# Swaps in a minibinder against HmuV

The target is the hemin import ATP-binding protein HmuV.

Target sequence: MSEAPREAPAETGLRADRVGRRADGRLILDGVVLAPETGSTVGLLGPNGSGKSTLLRLLAGLIAPTAGVVTLDGTPLGDLPRRTVARRLAVVEQQSDTQVELTVEDVVRLGRVPHRRAWAPVSAGDEKAVRAALERTGLADRAGQPWQTLSGGERQRVQIARALAQEPRELLLDEPTNHLDIHHQLDLLALVTSLPVTTVVALHDLNLAAMYCDRVVVLSAGRVVASGAPGDVLTEELIAEVYGVRAAVSREGREGRPHVRFLGTRR

Starting binder sequence: MKKEFIKVYKQMVKLLESELSDEDREKLEELGNVLVKKIDGKEDIKKELILLIYEFKYYGDKEERKELLKKFKKIIEKYLKE

Structure prediction before any mutation:
């Protein structure tokens, strides 16, 4: 035979299959399908209250779906130990914990918790991973600095470093650019897109998503209403329908990516 | 006054002794952060607690839970002895 039959593509990576979430009698998510391609950056978009943070927490295994399933390499997250998930998948939530008197290195070292049993000593591998995360995020010269003395942009980079210390294949970020000035927003997204991981990033800014994401997924009222390349998804019609905003969309962005110019609210 | 500290501590112990839902784990983390903020001084104890609270996210079986609970109680008892 000229070739053996090819194996069907493995169910690799993180996948949400018709995921729903009901909490406090409210339907938060309904029938969500999401399967980021390996190595891509997927922007998760939508107005406040559309379910973005809930979806990220479901994808991270922090909460369970009430319908459908989230799988990692074809295995439901509910069938995996939390440490197993955390060694593969890291999440940075919108409101990070603040710890008085910890150094930058202390915070980054928290990313090694999934790799140690509760009673196991710190290994050489743990030290190497912490150092690599600090270097990757440009924090090595600040390792001894108290966490609480950092700016918001610097703290966000420390949270990225903590997540990288987990040595993940998938990285989930919940509005990581919030409350940062434009310099830090661009700097952070450039860092994130340079990482050799699969990323799902919740973003508020449509133009940042257009600049940095390979694909975008738009949530509205708990459902995916569009997904695809930014240029195919970020249309004047979608922006009006989902966000209630009049916009002009051009292809003048870098490499022909869409650029959204807001003209005002509808009404 | 330590009344609110002990109240939070007891709530955390009760959660750790339960079957812990995903929501209980989030509550446990919230309570842990409140507990640490109520400690005045004692930076070494705070660092131990922060690491332990972070570990609460990842334990998966009853034996690991029992070990974590023992560590938690030991750290708090050390703090209360002053």
């Amino acid at each position: 035979m000229s070739e053996a039959p090819r194996e069907a593509p493995a169910e690799t990576g993180l996948r949400a299959d018709r995921v729903g979430r009901r909490a406090d009698g409210r339907l938060i998510l309904d029938g969500v399908v999401l399967a980021p391609e390996t190595g891509s950056t997927v922007g998760l978009l939508g107005p406040n209250g559309s379910g973005k943070s809930t979806l990220l927490r479901l994808l991270a295994g922090l909460i369970a779906p009430t319908a459908g399933v989230v799988t990692l390499d074809g295995t439901p997250l509910g069938d995996l130990p939390r440490r197993t998930v955390a060694r593969r998948l890291a999440v940075v939530e919108q409101q990070s914990d603040t710890q008085v008197e910890l150094t930058v290195e202390d915070v980054v070292r928290l990313g090694r918790v999934p790799h140690r049993r509760a009673w196991a000593p710190v290994s050489a591998g743990d030290e190497k991973a912490v150092r690599a995360a600090l270097e990757r995020t440009g924090l090595a010269d600040r390792a001894g600095q108290p966490w609480q003395t950092l700016s918001g942009g610097e703290r966000q980079r420390v949270q990225i470093a903590r997540a990288l210390a987990q040595e993940p294949r998938e990285l989930l970020l919940d509005e990581p650019t919030n409350h940062l000035d434009i310099h830090h927003q661009l700097d952070l997204l450039a860092l994130v897109t340079s990482l050799p991981v699969t990323t799902v990033v919740a973003l508020h800014d449509l133009n940042l998503a257009a600049m940095y994401c390979d694909r975008v997924v738009v949530l509205s009222a708990g459902r995916v209403v569009a997904s695809g390349a930014p240029g195919d998804v970020l249309t004047e019609e979608l922006i009006a329908e989902v966000y209630g905003v009049r916009a002009a969309v051009s292809r003048e962005g870098r490499e022909g990516r869409p650029h959204v110019r807001f003209l005002g609210t509808r009404r | 006054m330590k009344k609110e500290f002990i109240k939070v501590y007891k709530q955390m112990v009760k959660l750790l002794e339960s079957e812990l839902s995903d929501e209980d784990r989030e509550k446990l983390e919230e309570l842990g952060n409140v507990l640490v903020k109520k400690i005045d001084g004692k930076e070494d104890i705070k660092k131990e607690l922060i690491l332990l609270i972070y570990e609460f996210k990842y334990y998966g079986d009853k034996e690991e839970r029992k070990e974590l609970l023992k560590k938690f109680k030991k750290i708090i008892e050390k703090y209360l002895k002053e």

All structures and binding changes here are computational predictions, and none has been confirmed by measurement.

## p.Tyr54Glu

It would seem that p.Tyr54Glu leaves predicted affinity for the target higher. In helix 3 of the binder, Tyr54 lies against target Leu110, Val113 and Arg162 and hydrogen-bonds to the arginine. Glutamate keeps the contacts with both nonpolar residues and forms a salt bridge with Arg162. The charge pairing probably explains the gain, although binder Glu55 also picks up a salt bridge to target Arg83. This variant becomes the parent sequence.

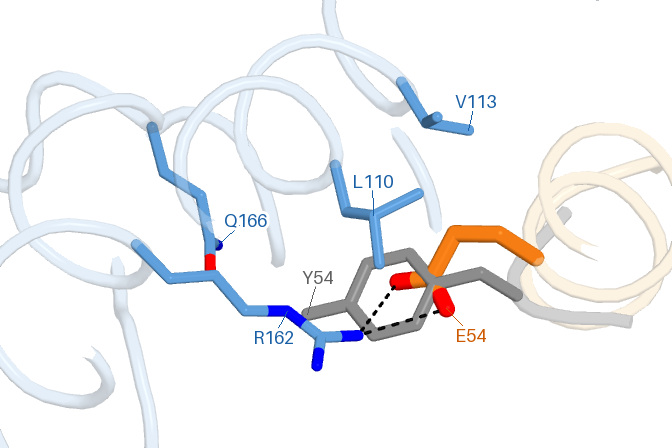
Position 54 in p.Tyr54Glu, with the old side chain in gray, the new one in orange, and target Leu110, Val113, Arg162 and Gln166 in blue. These views use one predicted model apiece and draw its polar contacts as dashes; the discussion ignores those that don't recur across predictions.

## p.Glu26Asp

The p.Glu26Asp mutant should bind the target about as well as the parent sequence does. Binder Glu26, in helix 2, only grazes target Arg57, Leu62 and Ile63. The shorter aspartate forms a salt bridge with that arginine, yet the pairing brings no clear benefit, perhaps because water competes for it. The parent sequence stays as it is.

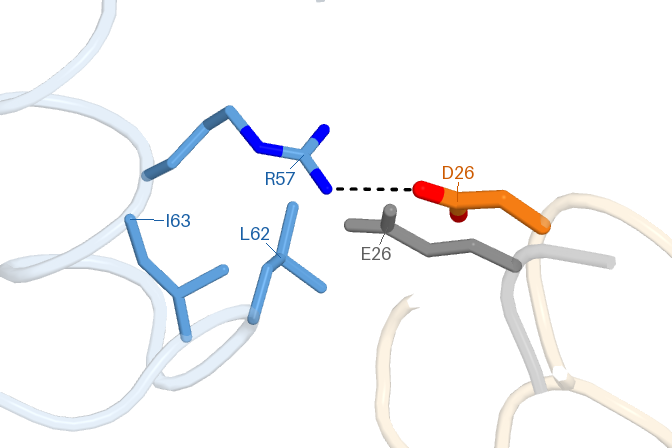
The p.Glu26Asp swap beside target Arg57, Leu62 and Ile63.

## p.Gly60Asp

Applied to this binder, p.Gly60Asp is predicted to yield tighter binding. Gly60, in the binder loop after helix 3, has no lasting contact with the target. Aspartate rests against target Pro81 and hydrogen-bonds to the backbone of Arg82. Nearby, binder Asp61 gains a salt bridge to target Arg117 and binder Glu64 a hydrogen bond to the backbone of target Ala118, while binder Glu55 loses its links to target Arg83 and Ala118.

An acidic side chain plausibly suits this arginine-rich surface, and replacing glycine may also steady the loop. The swap is carried forward.

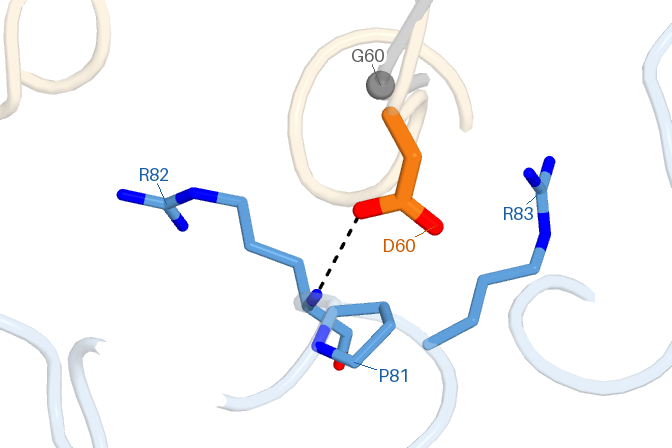
The p.Gly60Asp swap with target Pro81, Arg82 and Arg83.

## p.Glu43Asn

It would seem that p.Glu43Asn leaves modelled affinity about where it was. Binder Glu43, in helix 3, touches target Glu101 and hydrogen-bonds to its backbone, which brings like charges close together. Asparagine preserves the contact and the bond without the charge. Since nothing is clearly gained, the repulsion probably costs little. The swap is not kept.

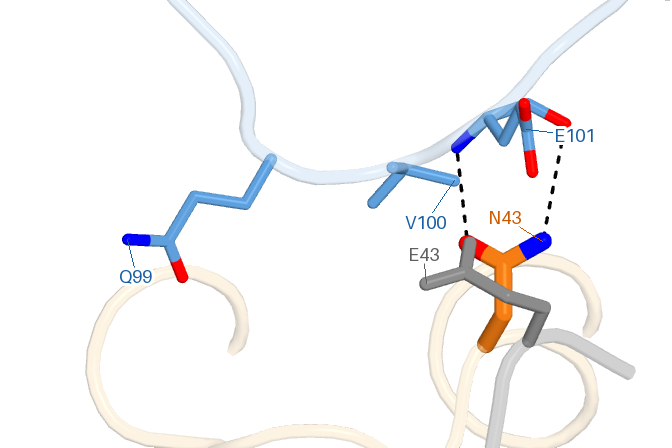
The p.Glu43Asn swap near target Gln99, Val100 and Glu101.

## p.Arg25Thr, p.Glu43Tyr and p.Glu64Tyr

The mutant combining p.Arg25Thr, p.Glu43Tyr and p.Glu64Tyr is expected to bind far less avidly than the parent sequence. In binder helix 2, Thr25 replaces a like-charge approach to target Arg82 with a hydrogen bond. Binder Tyr43 lies along target Glu101 and Leu102 and bonds to Asp106 instead of the Glu101 backbone. In binder helix 4, Tyr64 still touches target Arg117 and Trp119 but lacks the salt bridges that Glu64 makes to Arg83 and Arg117.

Binder residues 57 and 60 also lose their hydrogen bonds to target Arg82. Removing the acid at position 64 is a plausible cause, but the swaps cannot be judged separately. None is kept.

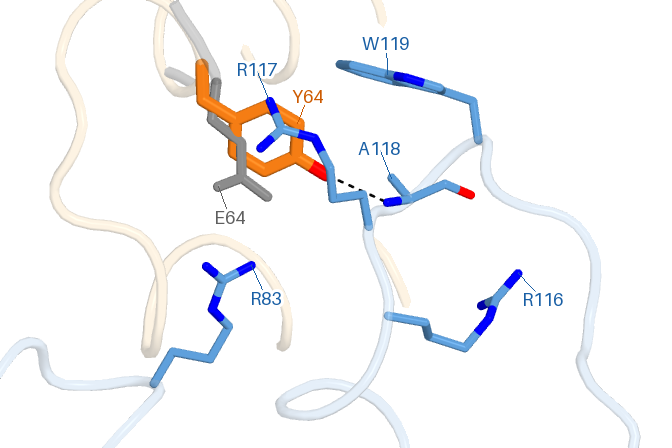
The p.Glu64Tyr swap among target Arg83, Arg116, Arg117, Ala118 and Trp119.

## p.Glu26Leu

In the prediction, p.Glu26Leu yields a binder roughly equivalent to the parent sequence. In the current parent, binder Glu26 forms a salt bridge with target Arg57. Leucine gives this up and only brushes target Leu62 and Ile63. Elsewhere, binder Glu43 loses its bond to target Glu101, and binder Lys46 its contact with target Val100. As with aspartate, the result suggests that pairing with target Arg57 matters little. The parent sequence is unchanged.

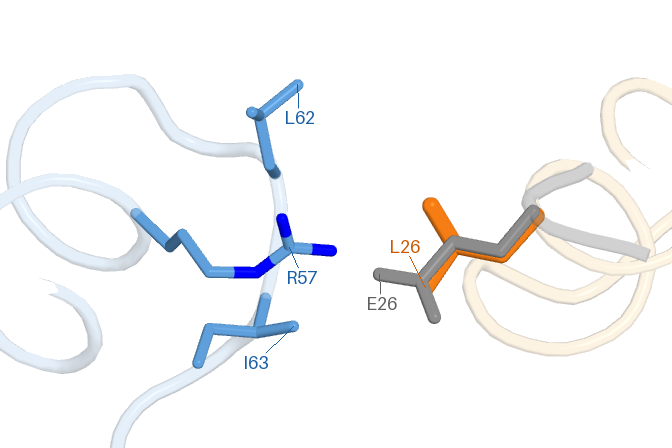
The p.Glu26Leu swap beside target Arg57, Leu62 and Ile63.

## p.Lys46Pro

It would seem that p.Lys46Pro leaves computed affinity lower. Binder Lys46 leans on target Val100 from helix 3, whereas proline makes no stable contact, and the bond from binder Glu43 to target Glu101 disappears too. The previous variant loses these same contacts without a clear penalty, so they are unlikely to be the whole explanation. Proline cannot donate a backbone hydrogen bond and may distort the binder's main contact helix. The swap is discarded.

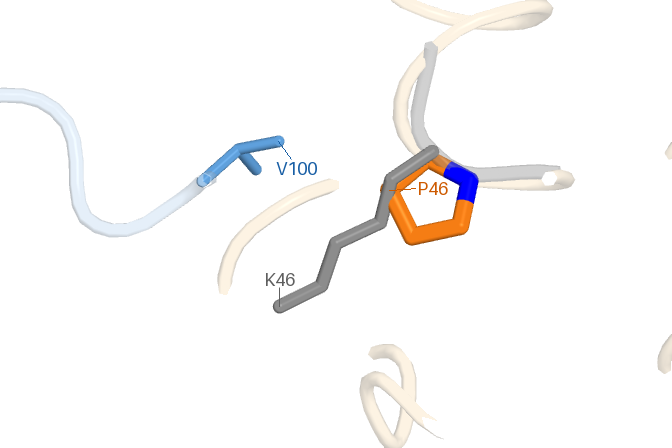
The p.Lys46Pro swap opposite target Val100.

## p.Lys57Trp

The p.Lys57Trp mutant should bind less avidly than the parent sequence, according to the prediction. Binder Lys57, late in helix 3, makes a backbone hydrogen bond to target Arg82 and sits near the like charge of Arg162. Tryptophan keeps the bond, removes the charge and settles against Arg82, so the local contacts do not explain the decline.

The bulky ring may displace a neighbor: binder Arg25 leaves target Arg82 and moves toward target Leu62 and the positive Arg57. The binder keeps Lys57.

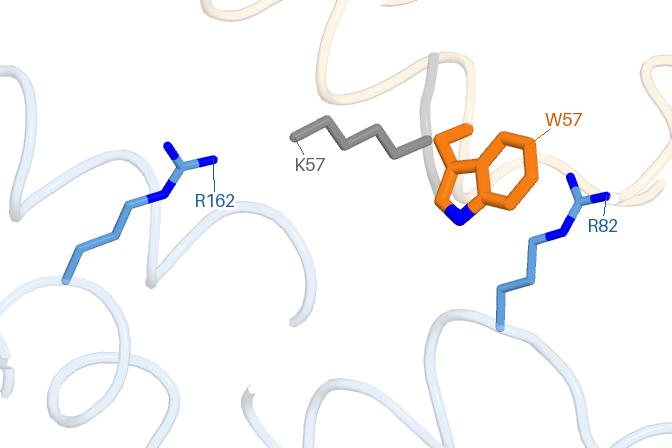
The p.Lys57Trp swap with target Arg82 and Arg162.

## p.Arg25Ile, p.Glu26Met and p.Lys57Arg

Applied together, p.Arg25Ile, p.Glu26Met and p.Lys57Arg are predicted to yield a much looser binder. Binder Ile25 stays against target Arg82 without the former charge repulsion, and binder Met26 loses the salt bridge to target Arg57. The binder's new Arg57 only skims target Leu62 and Arg82, with the backbone hydrogen bond gone.

Binder Glu54 also leaves target Leu110, and binder Asp61 no longer pairs with target Arg117. These wider losses suggest a shift in how the binder sits, which cannot be assigned to any one swap. The parent sequence is retained.

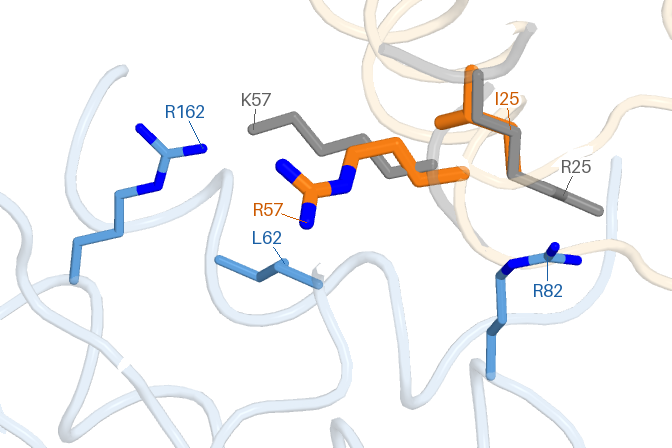
The p.Lys57Arg and p.Arg25Ile swaps near target Leu62, Arg82 and Arg162.

## p.Leu51Gln

It would seem that p.Leu51Gln leaves predicted affinity essentially unchanged. From binder helix 3, leucine and glutamine alike make only glancing contact with target Leu110, Val113 and Arg116. Binder Lys46 trades its contact with target Val100 for a salt bridge to Glu101, with no evident net effect. Position 51 seems peripheral enough to accept either a nonpolar or a polar side chain. The swap is not adopted.

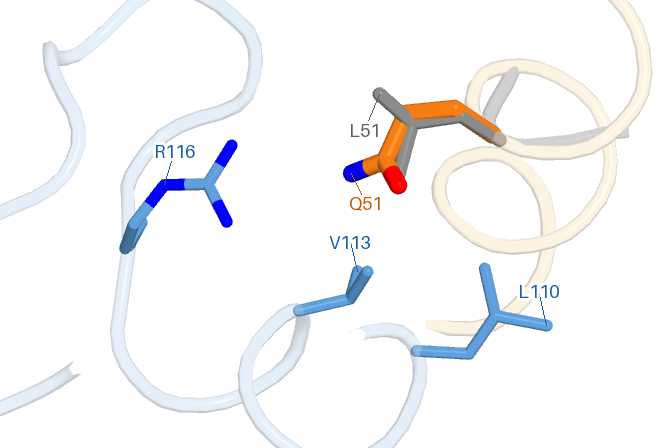
The p.Leu51Gln swap beside target Leu110, Val113 and Arg116.

## p.Glu54Gly

The p.Glu54Gly mutant is expected to bind far less avidly than the parent sequence. Binder Glu54 covers target Leu110 and Val113 and pairs with Arg162, while glycine retains only a faint contact with Val113. Glycine also tends to destabilize helices. Taken with the tyrosine comparison, this suggests that the position needs a side chain that reaches the nonpolar patch, and does best when it also offers the arginine a negative charge. Glu54 stays.

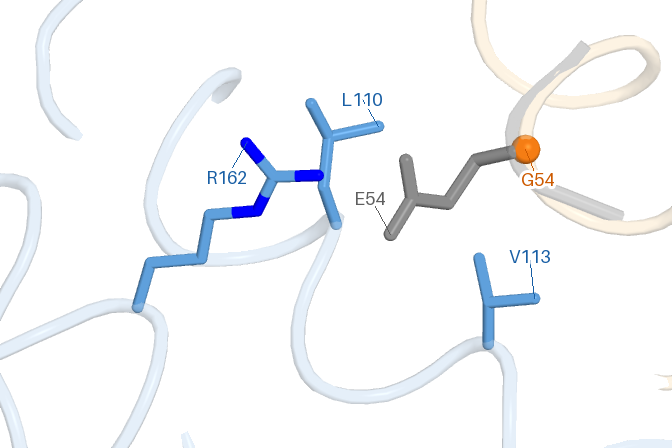
The p.Glu54Gly swap facing target Leu110, Val113 and Arg162.

## p.Asp22Lys, p.Arg25Trp and p.Tyr58Leu

Combining p.Asp22Lys, p.Arg25Trp and p.Tyr58Leu yields a far looser binder in the prediction. In binder helix 2, Asp22 forms a salt bridge with target Arg82. Lysine instead lies against target Leu62 and Ile63 and bonds to the backbone of Gly61 and Leu62. Binder Trp25 keeps the contact with Arg82 without a positive charge.

In binder helix 3, Leu58 still touches target Arg83, Val113 and Pro114 but, unlike tyrosine, misses Ala86. Both the charge reversal and the poorer filling of this patch could contribute, though neither is tested alone. All three swaps are dropped.

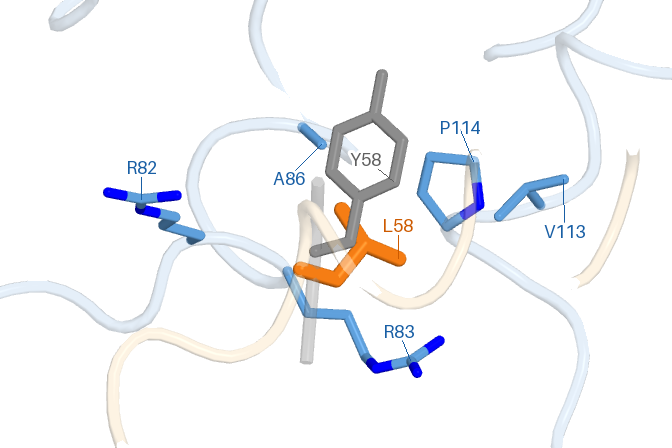
The p.Tyr58Leu swap among target Arg82, Arg83, Ala86, Val113 and Pro114.

## p.Asp22Asn, p.Glu26Asp and p.Ile50Val

It would seem that p.Asp22Asn, p.Glu26Asp and p.Ile50Val together leave predicted affinity higher. Binder Asn22 touches and hydrogen-bonds to target Arg82, while binder Asp26 takes over the salt bridge to it, leaving target Arg57. In binder helix 3, the smaller Val50 keeps isoleucine's contacts with target Val100 and Leu110 but not Leu102.

Binder Arg25 withdraws from target Arg82, and binder Tyr58 gains contact with that arginine and a backbone hydrogen bond to Arg83. A better arrangement around Arg82 may underlie the gain. However, p.Glu26Asp alone makes little difference in an earlier parent, and no single swap can take the credit. All three enter the parent sequence.

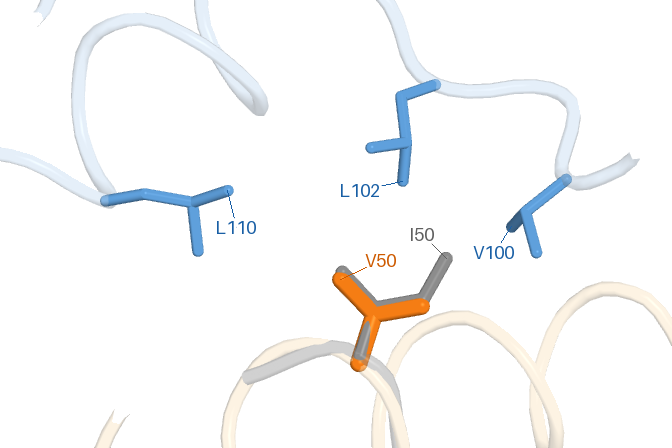
The p.Ile50Val swap with target Val100, Leu102 and Leu110.

## p.Glu55Lys

The p.Glu55Lys mutant is predicted to bind much less avidly than the parent sequence. Binder Glu55, in helix 3, rests on target Val113. Lysine keeps this contact and adds a hydrogen bond to the backbone of target Ala118, but places a positive charge near Arg116. The arrangement around target Arg82 also changes: binder Asp26 loses its salt bridge there, and binder Arg25 returns. Charge repulsion is a likely cause of the decline. The swap is not kept.

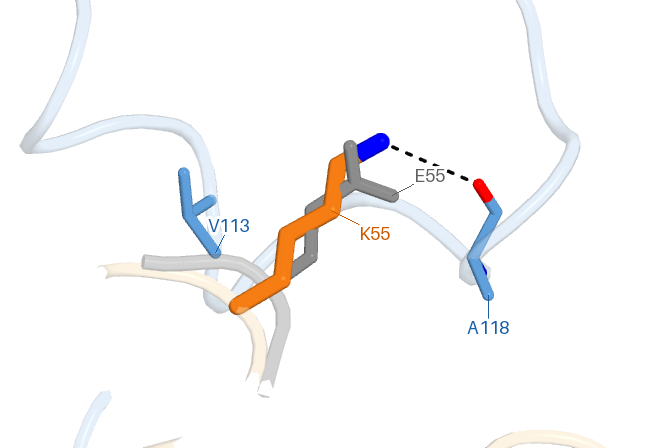
The p.Glu55Lys swap near target Val113 and Ala118.

## The resulting design

The best design carries p.Asp22Asn, p.Glu26Asp, p.Ile50Val, p.Tyr54Glu and p.Gly60Asp. It is predicted to bind far better than the starting binder, and its interface is modelled with confidence.

Final binder sequence: MKKEFIKVYKQMVKLLESELSNEDRDKLEELGNVLVKKIDGKEDIKKELVLLIEEFKYYDDKEERKELLKKFKKIIEKYLKE

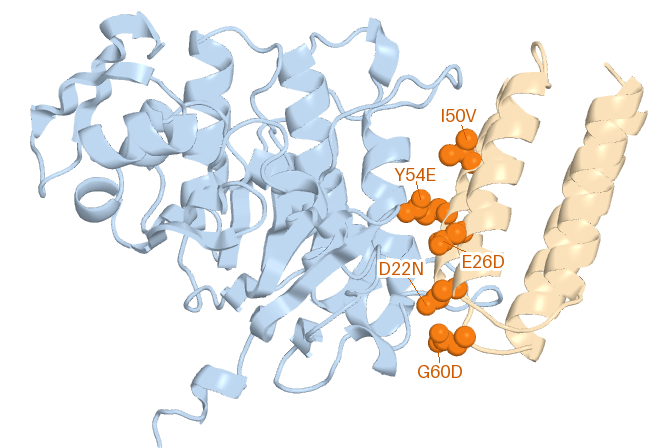
The whole final complex, with the target in pale blue, the binder in pale orange and the side chains that differ from the start as orange spheres.

## What HmuV wants from a binder

The predictions favor an acidic binder face that meets the target's arginines while covering the nonpolar surface between them. Single swaps give the clearest support for glutamate at binder position 54, spanning target Leu110, Val113 and Arg162, for glutamate over lysine at 55, and for aspartate at 60, which pairs with target Arg83 in the final model.

Other preferences rest on modelled contacts and combined swaps. Binder Asp61 and Glu64 supply acids for target Arg117, with Glu64 also reaching Arg83. Binder Tyr58 spreads its ring over target Ala86, Val113 and Pro114, and a branched nonpolar residue at 50 meets target Val100 and Leu110. Binder Asn22 and Asp26 give target Arg82 a hydrogen-bond partner and a countercharge.

Binder positions 43 and 51 tolerate the polar swaps tried singly, and pairing with target Arg57 appears dispensable. The predictions disfavor glycine at binder position 54, proline at 46, a bulky tryptophan at 57 and a positive charge at 55, next to target Arg116.